# Reading a minibinder's interface with acyl-ACP thioesterase

An arginine on a loop of the target, the acyl-ACP thioesterase from Eubacteriales Family XIII. Incertae Sedis, meets a cluster of aspartates on a 64-residue minibinder. All structures and outcomes here are computed, and none has been tested in the laboratory.

Target sequence: MKNGKFPREYQIRSFETNTTGNLKPTVILQYLQETAEFQLKVQDMDYVDMYMKLHKAYVVSRMSIQIHQQLHKYDHITIRTWTSEDRGANFPRSFDVYCGDQLAITAFSNWALIDTDKKTLVKRSEYDISNYAWGEKQELDIPTRFKIPRDTEMSLAGIHHVSFNDTDINGHMNNAMYADVLYNYIPEPRSWDITSMNFHYRHEAPLNSDMEIHMSALLPPEDMDPKADKIIYFQTFTGEGRSNIEACFGLARK

Starting binder: MTLQEIRDLAPKLTRDEVVNLIIEYLEDKFEDDDDMFDLLEAFVYLADYHGWPINEIIDFLEQY

Predicted complex (target, then binder):
Amino acid sequence: MKNGKFPREYQIRSFETNTTGNLKPTVILQYLQETAEFQLKVQDMDYVDMYMKLHKAYVVSRMSIQIHQQLHKYDHITIRTWTSEDRGANFPRSFDVYCGDQLAITAFSNWALIDTDKKTLVKRSEYDISNYAWGEKQELDIPTRFKIPRDTEMSLAGIHHVSFNDTDINGHMNNAMYADVLYNYIPEPRSWDITSMNFHYRHEAPLNSDMEIHMSALLPPEDMDPKADKIIYFQTFTGEGRSNIEACFGLARK
Amino acid sequence: MTLQEIRDLAPKLTRDEVVNLIIEYLEDKFEDDDDMFDLLEAFVYLADYHGWPINEIIDFLEQY
């Protein structure tokens, strides 16, 4: 018998919102990550101990988030997380977020598990996940994979220096931090609610690196977000011309 | 370009140049399999971060 979806309850704190009154994009990702980390601690092993003792690390490749309802300070939320059936070495992770009876956020992410001693990908059949929270993959109304169209005009918007407090225990920029860093470049941010965020994490940004931030204009949403009035693409580079992260934000006019 | 050609060129190139060629190889080989590309790209960058010998990275990729 498989375990059900793993729940954790939170109350959004006043410092987690910005001047719009909405929960900050980075904090959304931090709540999702905290819930996933706690699920691992309870049903497997703390992820730092997995690295230090088992020499295994989960690495996120993609994260897709759909915001159905904005959240505000003092809201009581329940976040659930779970894994699903998949092939080979794919470790899917789903989330939903309820505020009371209202489904506020749905998310889906794709992870790999790497054995740093054997220098190999760990297949699902080779790692015991029998105690993990389980469910069907969370369905989203946005794509869980995307490409920036080749003809998209991208321009340099700025440079973000990866500073000490941007980084996590691994010495690289925390994946949640990208959301607010990119959000700061969205034009007229008071005019928009974020309806979705899509991330492709390609290469980690190390401490003291300079991350060039390139962005598109505000574009028609096409098939990227049915609730959005506009979308905006971001692509960042950490030297040698390789993408560090690619992202797409869906935006609805207030 | 094949993995063997990359292996043969590696002594004449910088590490970043070799890693870039490997990623280009993967992009071409797995252009119709985004899941496989994502997994192998993650592996290559993590292996590069940990300083694995290029030959060990290529040896792993040859099974795919």
């Amino acid at each position: 018998m498989k375990n059900g979806k793993f729940p954790r309850e939170y109350q959004i704190r006043s410092f987690e919102t910005n001047t719009t009154g909405n929960l900050k994009p980075t904090v959304i990702l931090q709540y999702l990550q905290e819930t996933a980390e706690f699920q691992l601690k309870v049903q497997d092993m703390d992820y730092v101990d997995m690295y230090m003792k088992l020499h295994k690390a989960y690495v996120v490749s993609r994260m897709s988030i759909q915001i159905h309802q904005q959240l505000h300070k003092y809201d009581h939320i329940t976040i659930r997380t779970w894994t699903s059936e998949d092939r080979g070495a794919n470790f899917p992770r789903s989330f939903d977020v309820y505020c009371g009876d209202q489904l506020a956020i749905t998310a889906f992410s794709n992870w790999a598990l790497i054995d740093t001693d054997k220098k190999t990908l760990v297949k699902r059949s080779e790692y015991d996940i029998s105690n993990y929270a389980w469910g069907e993959k969370q369905e989203l109304d946005i794509p869980t994979r995307f490409k920036i169209p080749r003809d998209t005009e991208m321009s340099l918007a700025g440079i973000h220096h990866v500073s000490f407090n941007d980084t996590d225990i691994n010495g690289h920029m925390n994946n949640a931090m990208y959301a607010d860093v990119l959000y700061n470049y969205i034009p007229e941010p008071r005019s928009w609610d974020i309806t979705s965020m899509n991330f492709h994490y390609r290469h980690e940004a190390p401490l003291n690196s300079d991350m060039e931030i390139h962005m598109s204009a505000l574009l028609p949403p096409e098939d990227m977000d049915p609730k959005a009035d506009k979308i905006i693409y971001f692509q960042t580079f950490t030297g040698e011309g390789r993408s560090n992260i690619e992202a797409c934000f869906g935006l609805a006019r207030k | 370009m094949t993995l063997q050609e990359i292996r043969d060129l590696a002594p004449k190139l910088t590490r970043d140049e070799v890693v870039n060629l490997i990623i280009e190889y993967l992009e071409d080989k797995f252009e119709d399999d985004d899941d496989m590309f994502d997994l192998l790209e993650a592996f290559v960058y993590l292996a590069d971060y940990h300083g694995w010998p290029i030959n060990e990275i290529i040896d792993f990729l040859e099974q795919y």

Each design mutates the baseline, the best binder so far.

## Design 1: p.Asp16Leu

What happens when leucine replaces an aspartate in the binder's helix 2?

Prediction: Affinity is expected to increase greatly, and this becomes the baseline. Asp16 has no stable partner, whereas Leu16 rests against target Glu240 and Arg242, plausibly using the nonpolar stems of those charged side chains. Binder Asp48 gains a hydrogen bond to target His203, while binder Asn20 leaves Arg242.

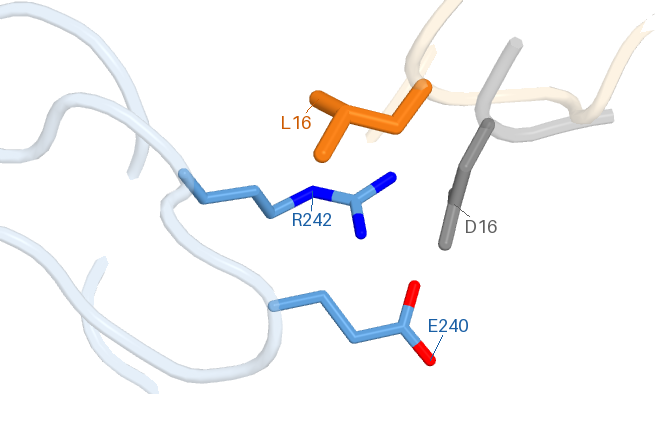
p.Asp16Leu, with the old side chain gray, the new one orange, and target Glu240 and Arg242 blue. Only one of the repeated predictions is pictured each time, with dashes for its possible hydrogen bonds; the text follows the consensus of the predictions, so the two can differ.

## Design 2: p.Asp38Glu

How does a longer acid fare in helix 3?

Prediction: Computed binding goes down, so Asp38 stays. Either acid touches target Arg62 and forms salt bridges with it and Arg145, so the contacts do not explain the loss.

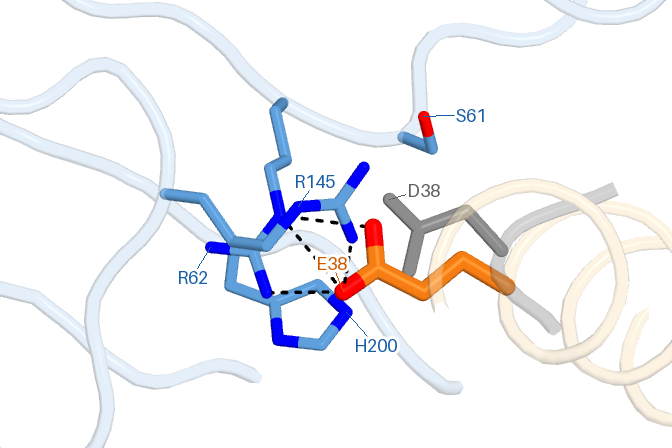
p.Asp38Glu beside target Arg62 and Arg145.

## Design 3: p.Trp52Phe

What follows from a smaller aromatic ring in a binder loop?

Prediction: This is a far poorer predicted binder, and the baseline stands. Trp52 lies against target Thr116 and Lys119. The mutant cannot be placed reliably, so a need for tryptophan's broader surface is only an inference.

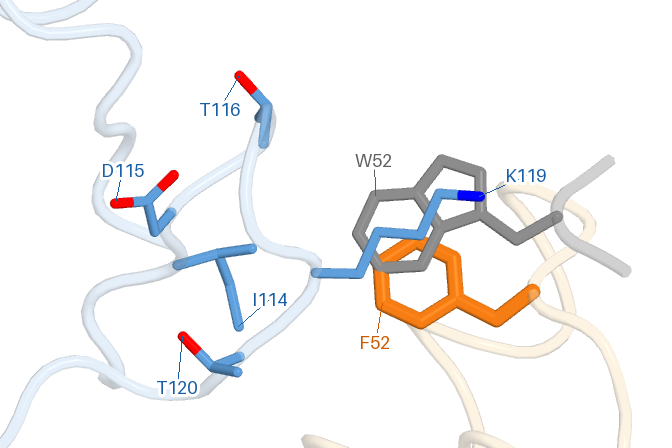
p.Trp52Phe near target Ile114, Thr116 and Lys119.

## Design 4: p.Asp38Trp and p.Tyr49Lys

What if helix 3 trades an acid for tryptophan and a tyrosine for lysine?

Prediction: Computed binding goes down sharply, and neither mutation is kept. Asp38 pairs with target Arg62 and Arg145, while Tyr49 contacts target His172, His203, Glu204 and Pro206. Making the binder more positive may suit this arginine-rich site badly, but the new complex is uncertain and neither mutation is isolated.

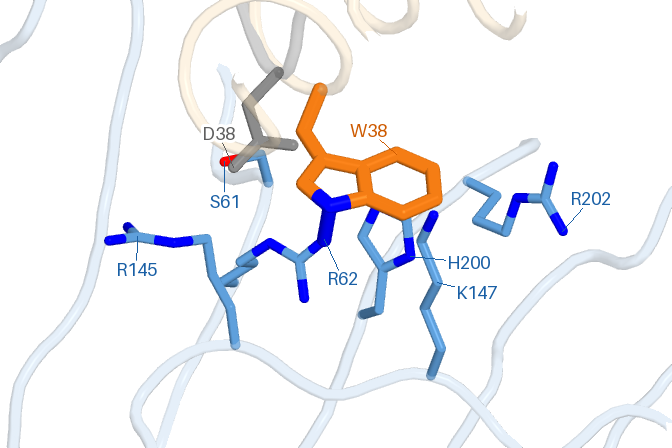
p.Asp38Trp among target Arg62, Arg145, Lys147 and Arg202.

## Design 5: p.Asp48Asn and p.Phe60Leu

How does neutralizing a helix 3 acid combine with removing a helix 4 ring?

Prediction: The pair is predicted to weaken binding greatly and is dropped. Asp48 hydrogen-bonds to target His203 and makes a salt bridge with Arg242, which asparagine cannot form. Binder Phe60 covers target Thr120 and Leu121. No dependable structure emerges, and either mutation could be responsible.

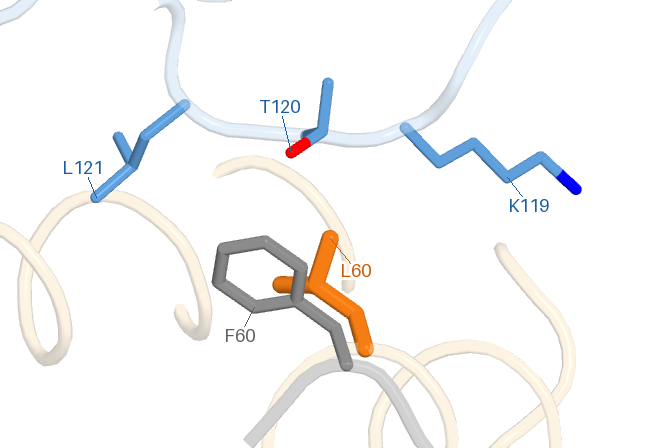
p.Phe60Leu beside target Lys119, Thr120 and Leu121.

## Design 6: p.Asp35Thr and p.Met36Val

What do adjacent beta-branched residues do in helix 3?

Prediction: Modelled affinity decreases steeply, leaving the baseline in place. Asp35, though near target Asp86's like charge, hydrogen-bonds to target Asn90 and pairs with Arg145. Binder Met36 has no lasting contact. Lost charge or a less stable helix could matter, but the mutant's placement is too uncertain to tell.

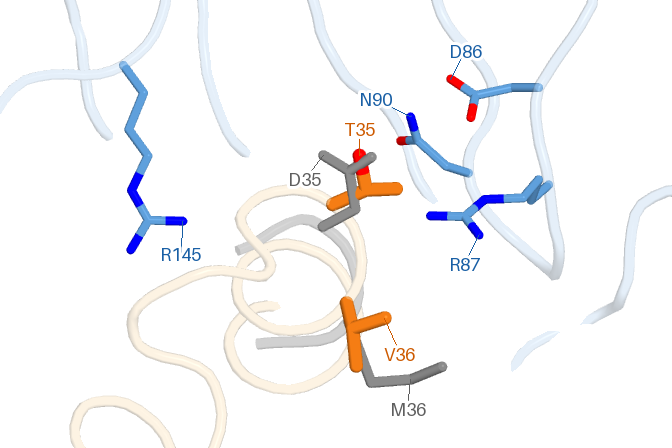
p.Asp35Thr and p.Met36Val near target Asp86, Asn90 and Arg145.

## Design 7: p.Leu16Ala and p.Leu40Ala

What comes of trimming leucines in helices 2 and 3?

Prediction: The result is a poorer predicted binder, so both leucines remain. Leu16 meets target Glu240 and Arg242, and Leu40 only grazes target Leu121; neither alanine holds a contact. Lost packing at position 16 would fit design 1, although position 40 may contribute.

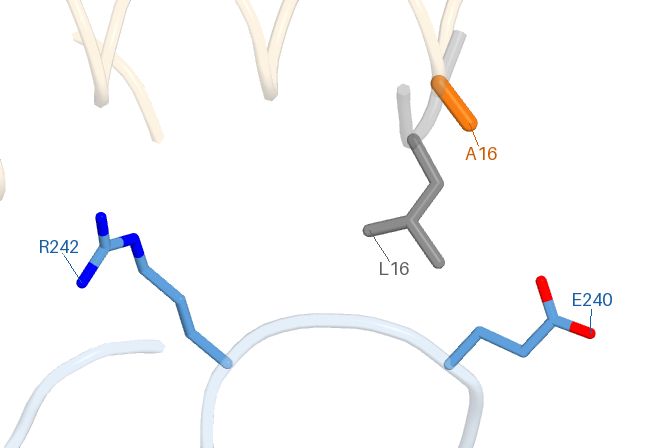
p.Leu16Ala beside target Glu240 and Arg242.

## Design 8: p.Asp34Pro and p.Phe60Val

How does proline early in helix 3 combine with valine in helix 4?

Prediction: Computed binding goes up, and both mutations enter the baseline. Pro34 keeps the contact with target Arg145 and adds a backbone hydrogen bond to it, perhaps by steadying the start of the helix. Val60 retains target Thr120 but gives up Leu121, which binder Leu39 and Leu40 now contact. Binder Glu27 gains a salt bridge to target Lys147. Neither mutation can take sole credit.

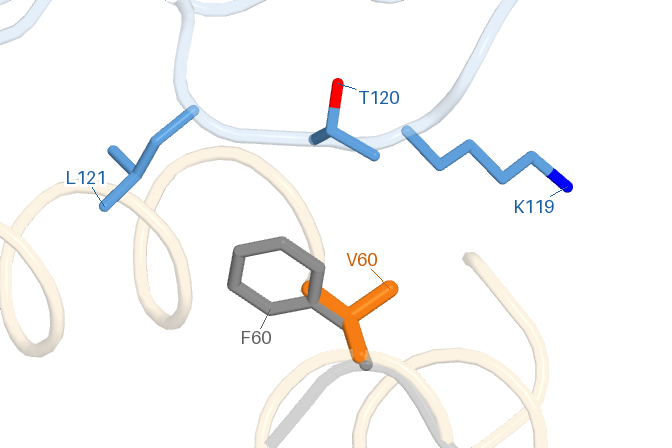
p.Phe60Val near target Thr120 and Leu121.

## Design 9: p.Asn20Tyr and p.Glu27Ala

What if helix 2 gains a ring and loses an acid?

Prediction: Modelled affinity decreases, and the pair is set aside. Where Asn20 brushes target His203, Tyr20 lies against it and hydrogen-bonds to the backbone of target Gly241 and Ser243. Ala27 loses the salt bridge to target Lys147. That loss may outweigh the new contacts, or tyrosine may carry its own cost.

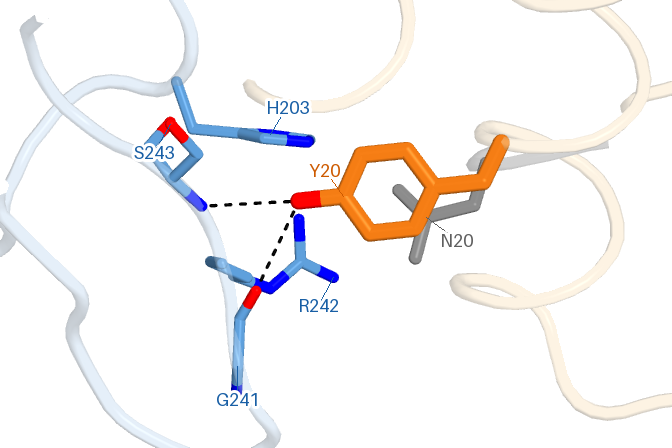
p.Asn20Tyr with target His203, Gly241 and Ser243.

## Design 10: p.Glu27Gly and p.Pro34Asp

What happens with glycine in helix 2 and aspartate back at position 34?

Prediction: Computed binding goes down markedly, so the baseline holds. Gly27 loses the bridge to target Lys147, and Asp34 touches target Arg145 without the backbone hydrogen bond. Adding glycine and removing proline both free the backbone, which may compound those losses.

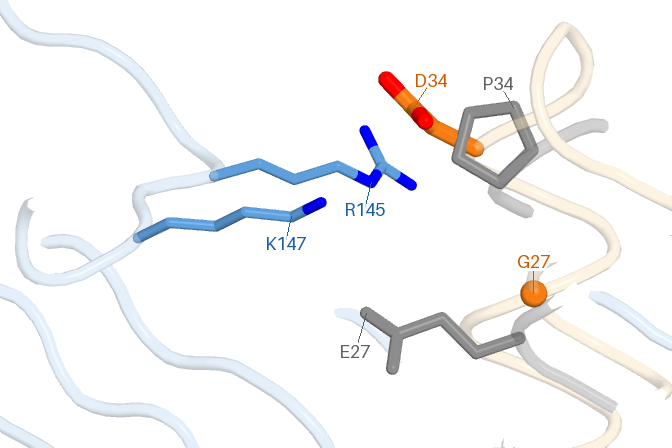
p.Pro34Asp and p.Glu27Gly near target Arg145 and Lys147.

## Design 11: p.Leu46Tyr

How does tyrosine compare with leucine in helix 3?

Prediction: The mutation is predicted to strengthen binding and joins the baseline. Tyr46 keeps leucine's contacts with target Val59 and Ile114 and also reaches Ala57 and Thr116. The larger ring probably covers this mostly nonpolar patch of strands more fully.

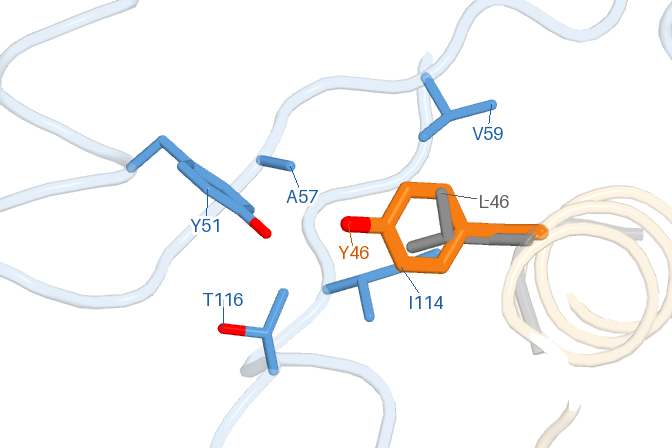
p.Leu46Tyr with target Ala57, Val59, Ile114 and Thr116.

## Design 12: p.Glu31Ala and p.Leu39Ala

What do alanines in a loop and helix 3 change?

Prediction: This is a better predicted binder and the new baseline. Position 31 has no stable contact either way. Leu39 meets target Ala89, Asn90 and Ala112, whereas Ala39 meets Ala89 and Leu121. Binder Asp35 gains packing with target Asn90, a hydrogen bond to Asn110 and a salt bridge to Lys137, though binder Glu41 loses its bridge to target Arg202. Less bulk may let the helix settle differently, but the mutations are not tested separately.

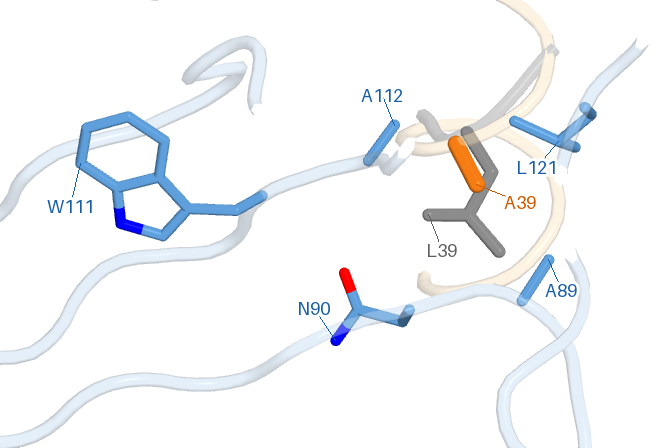
p.Leu39Ala among target Ala89, Asn90, Ala112 and Leu121.

## Design 13: p.Arg15Gln

What follows from removing a positive charge in helix 2?

Prediction: Computed binding is about the same, and Arg15 stays. It sits near the like charge of target Arg242, which Gln15 only skims. Any repulsion there seems to cost little.

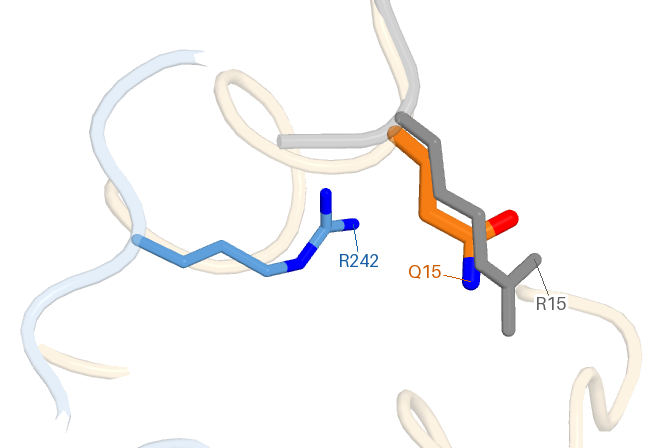
p.Arg15Gln beside target Arg242.

## Design 14: p.Glu56Asp

How does a shorter acid fare in helix 4?

Prediction: Modelled affinity is essentially unchanged, and the baseline keeps Glu56. Asp56 loses the salt bridge with target Lys119, suggesting that this pairing adds little, as is common when water competes for the charges.

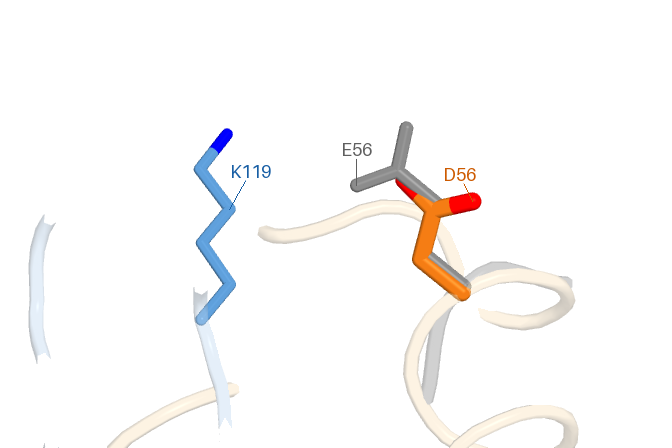
p.Glu56Asp beside target Lys119.

## Design 15: p.Glu27Ser and p.Phe43Tyr

What if helices 2 and 3 each gain a hydroxyl?

Prediction: Computed binding holds roughly level, and neither mutation is kept. Tyr43 preserves phenylalanine's contacts with target Ile114, Lys119, Thr120 and Leu121, adding a hydrogen bond to the Lys119 backbone. Ser27 loses the bridge to target Lys147. The effects may cancel, or both may be small.

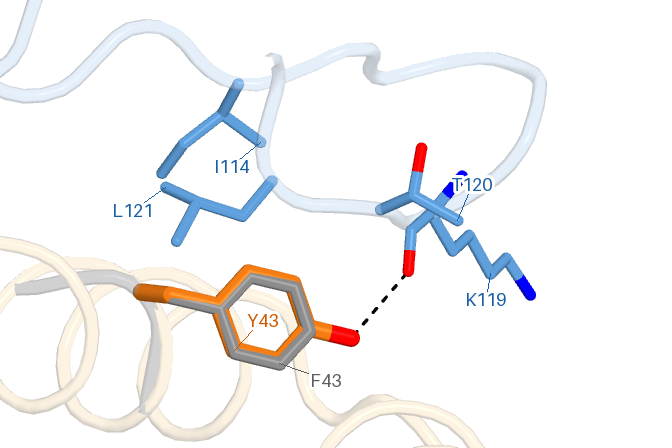
p.Phe43Tyr with target Ile114, Lys119, Thr120 and Leu121.

## Design 16: p.Leu16Arg and p.Val60Ile

How does arginine in helix 2 combine with isoleucine in helix 4?

Prediction: The pair is predicted to weaken binding and is not retained. Leu16 rests on target Gly241 and Arg242, whereas Arg16 contacts target Glu240 and hydrogen-bonds to its backbone. Position 60 touches target Thr120 either way. Binder Asp35 also loses target Asn110 and Lys137. Losing leucine's packing is a plausible but unisolated cause.

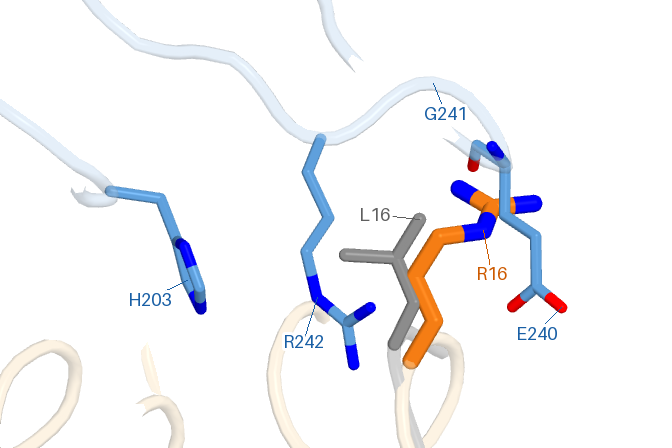
p.Leu16Arg near target Glu240, Gly241 and Arg242.

## Design 17: p.Trp52Arg

What happens when arginine replaces the loop tryptophan?

Prediction: Modelled affinity decreases, so Trp52 stays. Its ring contacts target Ile114, Thr116 and Lys119. Arg52 keeps only Lys119 among these, while hydrogen-bonding to the backbone of target Lys118 and Lys119. Binder Tyr46 also loses target Val59. Together with design 3, this suggests that the broad ring itself matters.

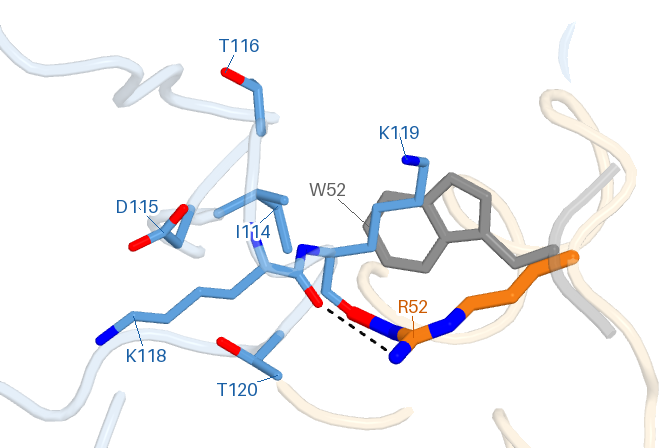
p.Trp52Arg with target Ile114, Thr116, Lys118 and Lys119.

## The resulting binder

Design 12 is the best overall and a far better predicted binder than the start. It carries p.Asp16Leu, p.Glu31Ala, p.Asp34Pro, p.Leu39Ala, p.Leu46Tyr and p.Phe60Val.

Final sequence: MTLQEIRDLAPKLTRLEVVNLIIEYLEDKFADDPDMFDALEAFVYYADYHGWPINEIIDVLEQY

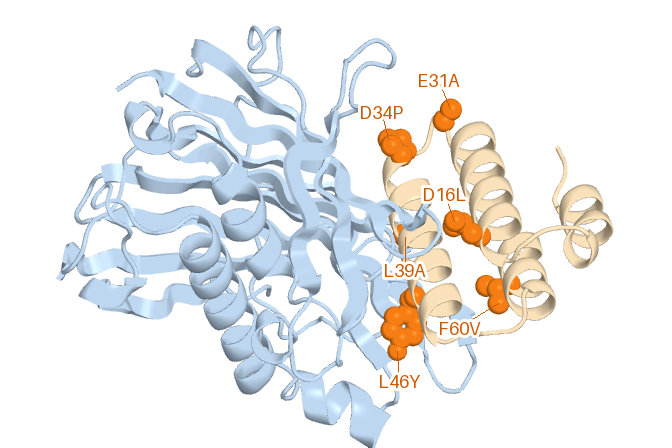
The final complex, with the target pale blue, the binder pale orange and side chains that differ from the start as orange spheres.

## What this target wants

The predictions favor an interface built around binder helix 3, with acids facing the target's positive charges: Asp35 toward Lys137 and Arg145, Asp38 toward Arg62 and Arg145, and Asp48 toward Arg242. Only Asp38 is tested alone, and there even glutamate fares worse.

They also favor broad rings near target Ile114, namely tyrosine at binder position 46 and tryptophan at 52, with phenylalanine or apparently tyrosine at 43. At position 16, leucine against target Arg242 is much preferred to aspartate. Pro34 with Val60, and Ala31 with Ala39, are supported only as pairs.

The predictions argue against replacing Trp52, putting small or charged residues at 16, or removing those helix 3 aspartates, while positions 15 and 56 look tolerant. Trading nonpolar packing for new hydrogen bonds is not favored at either 16 or 52.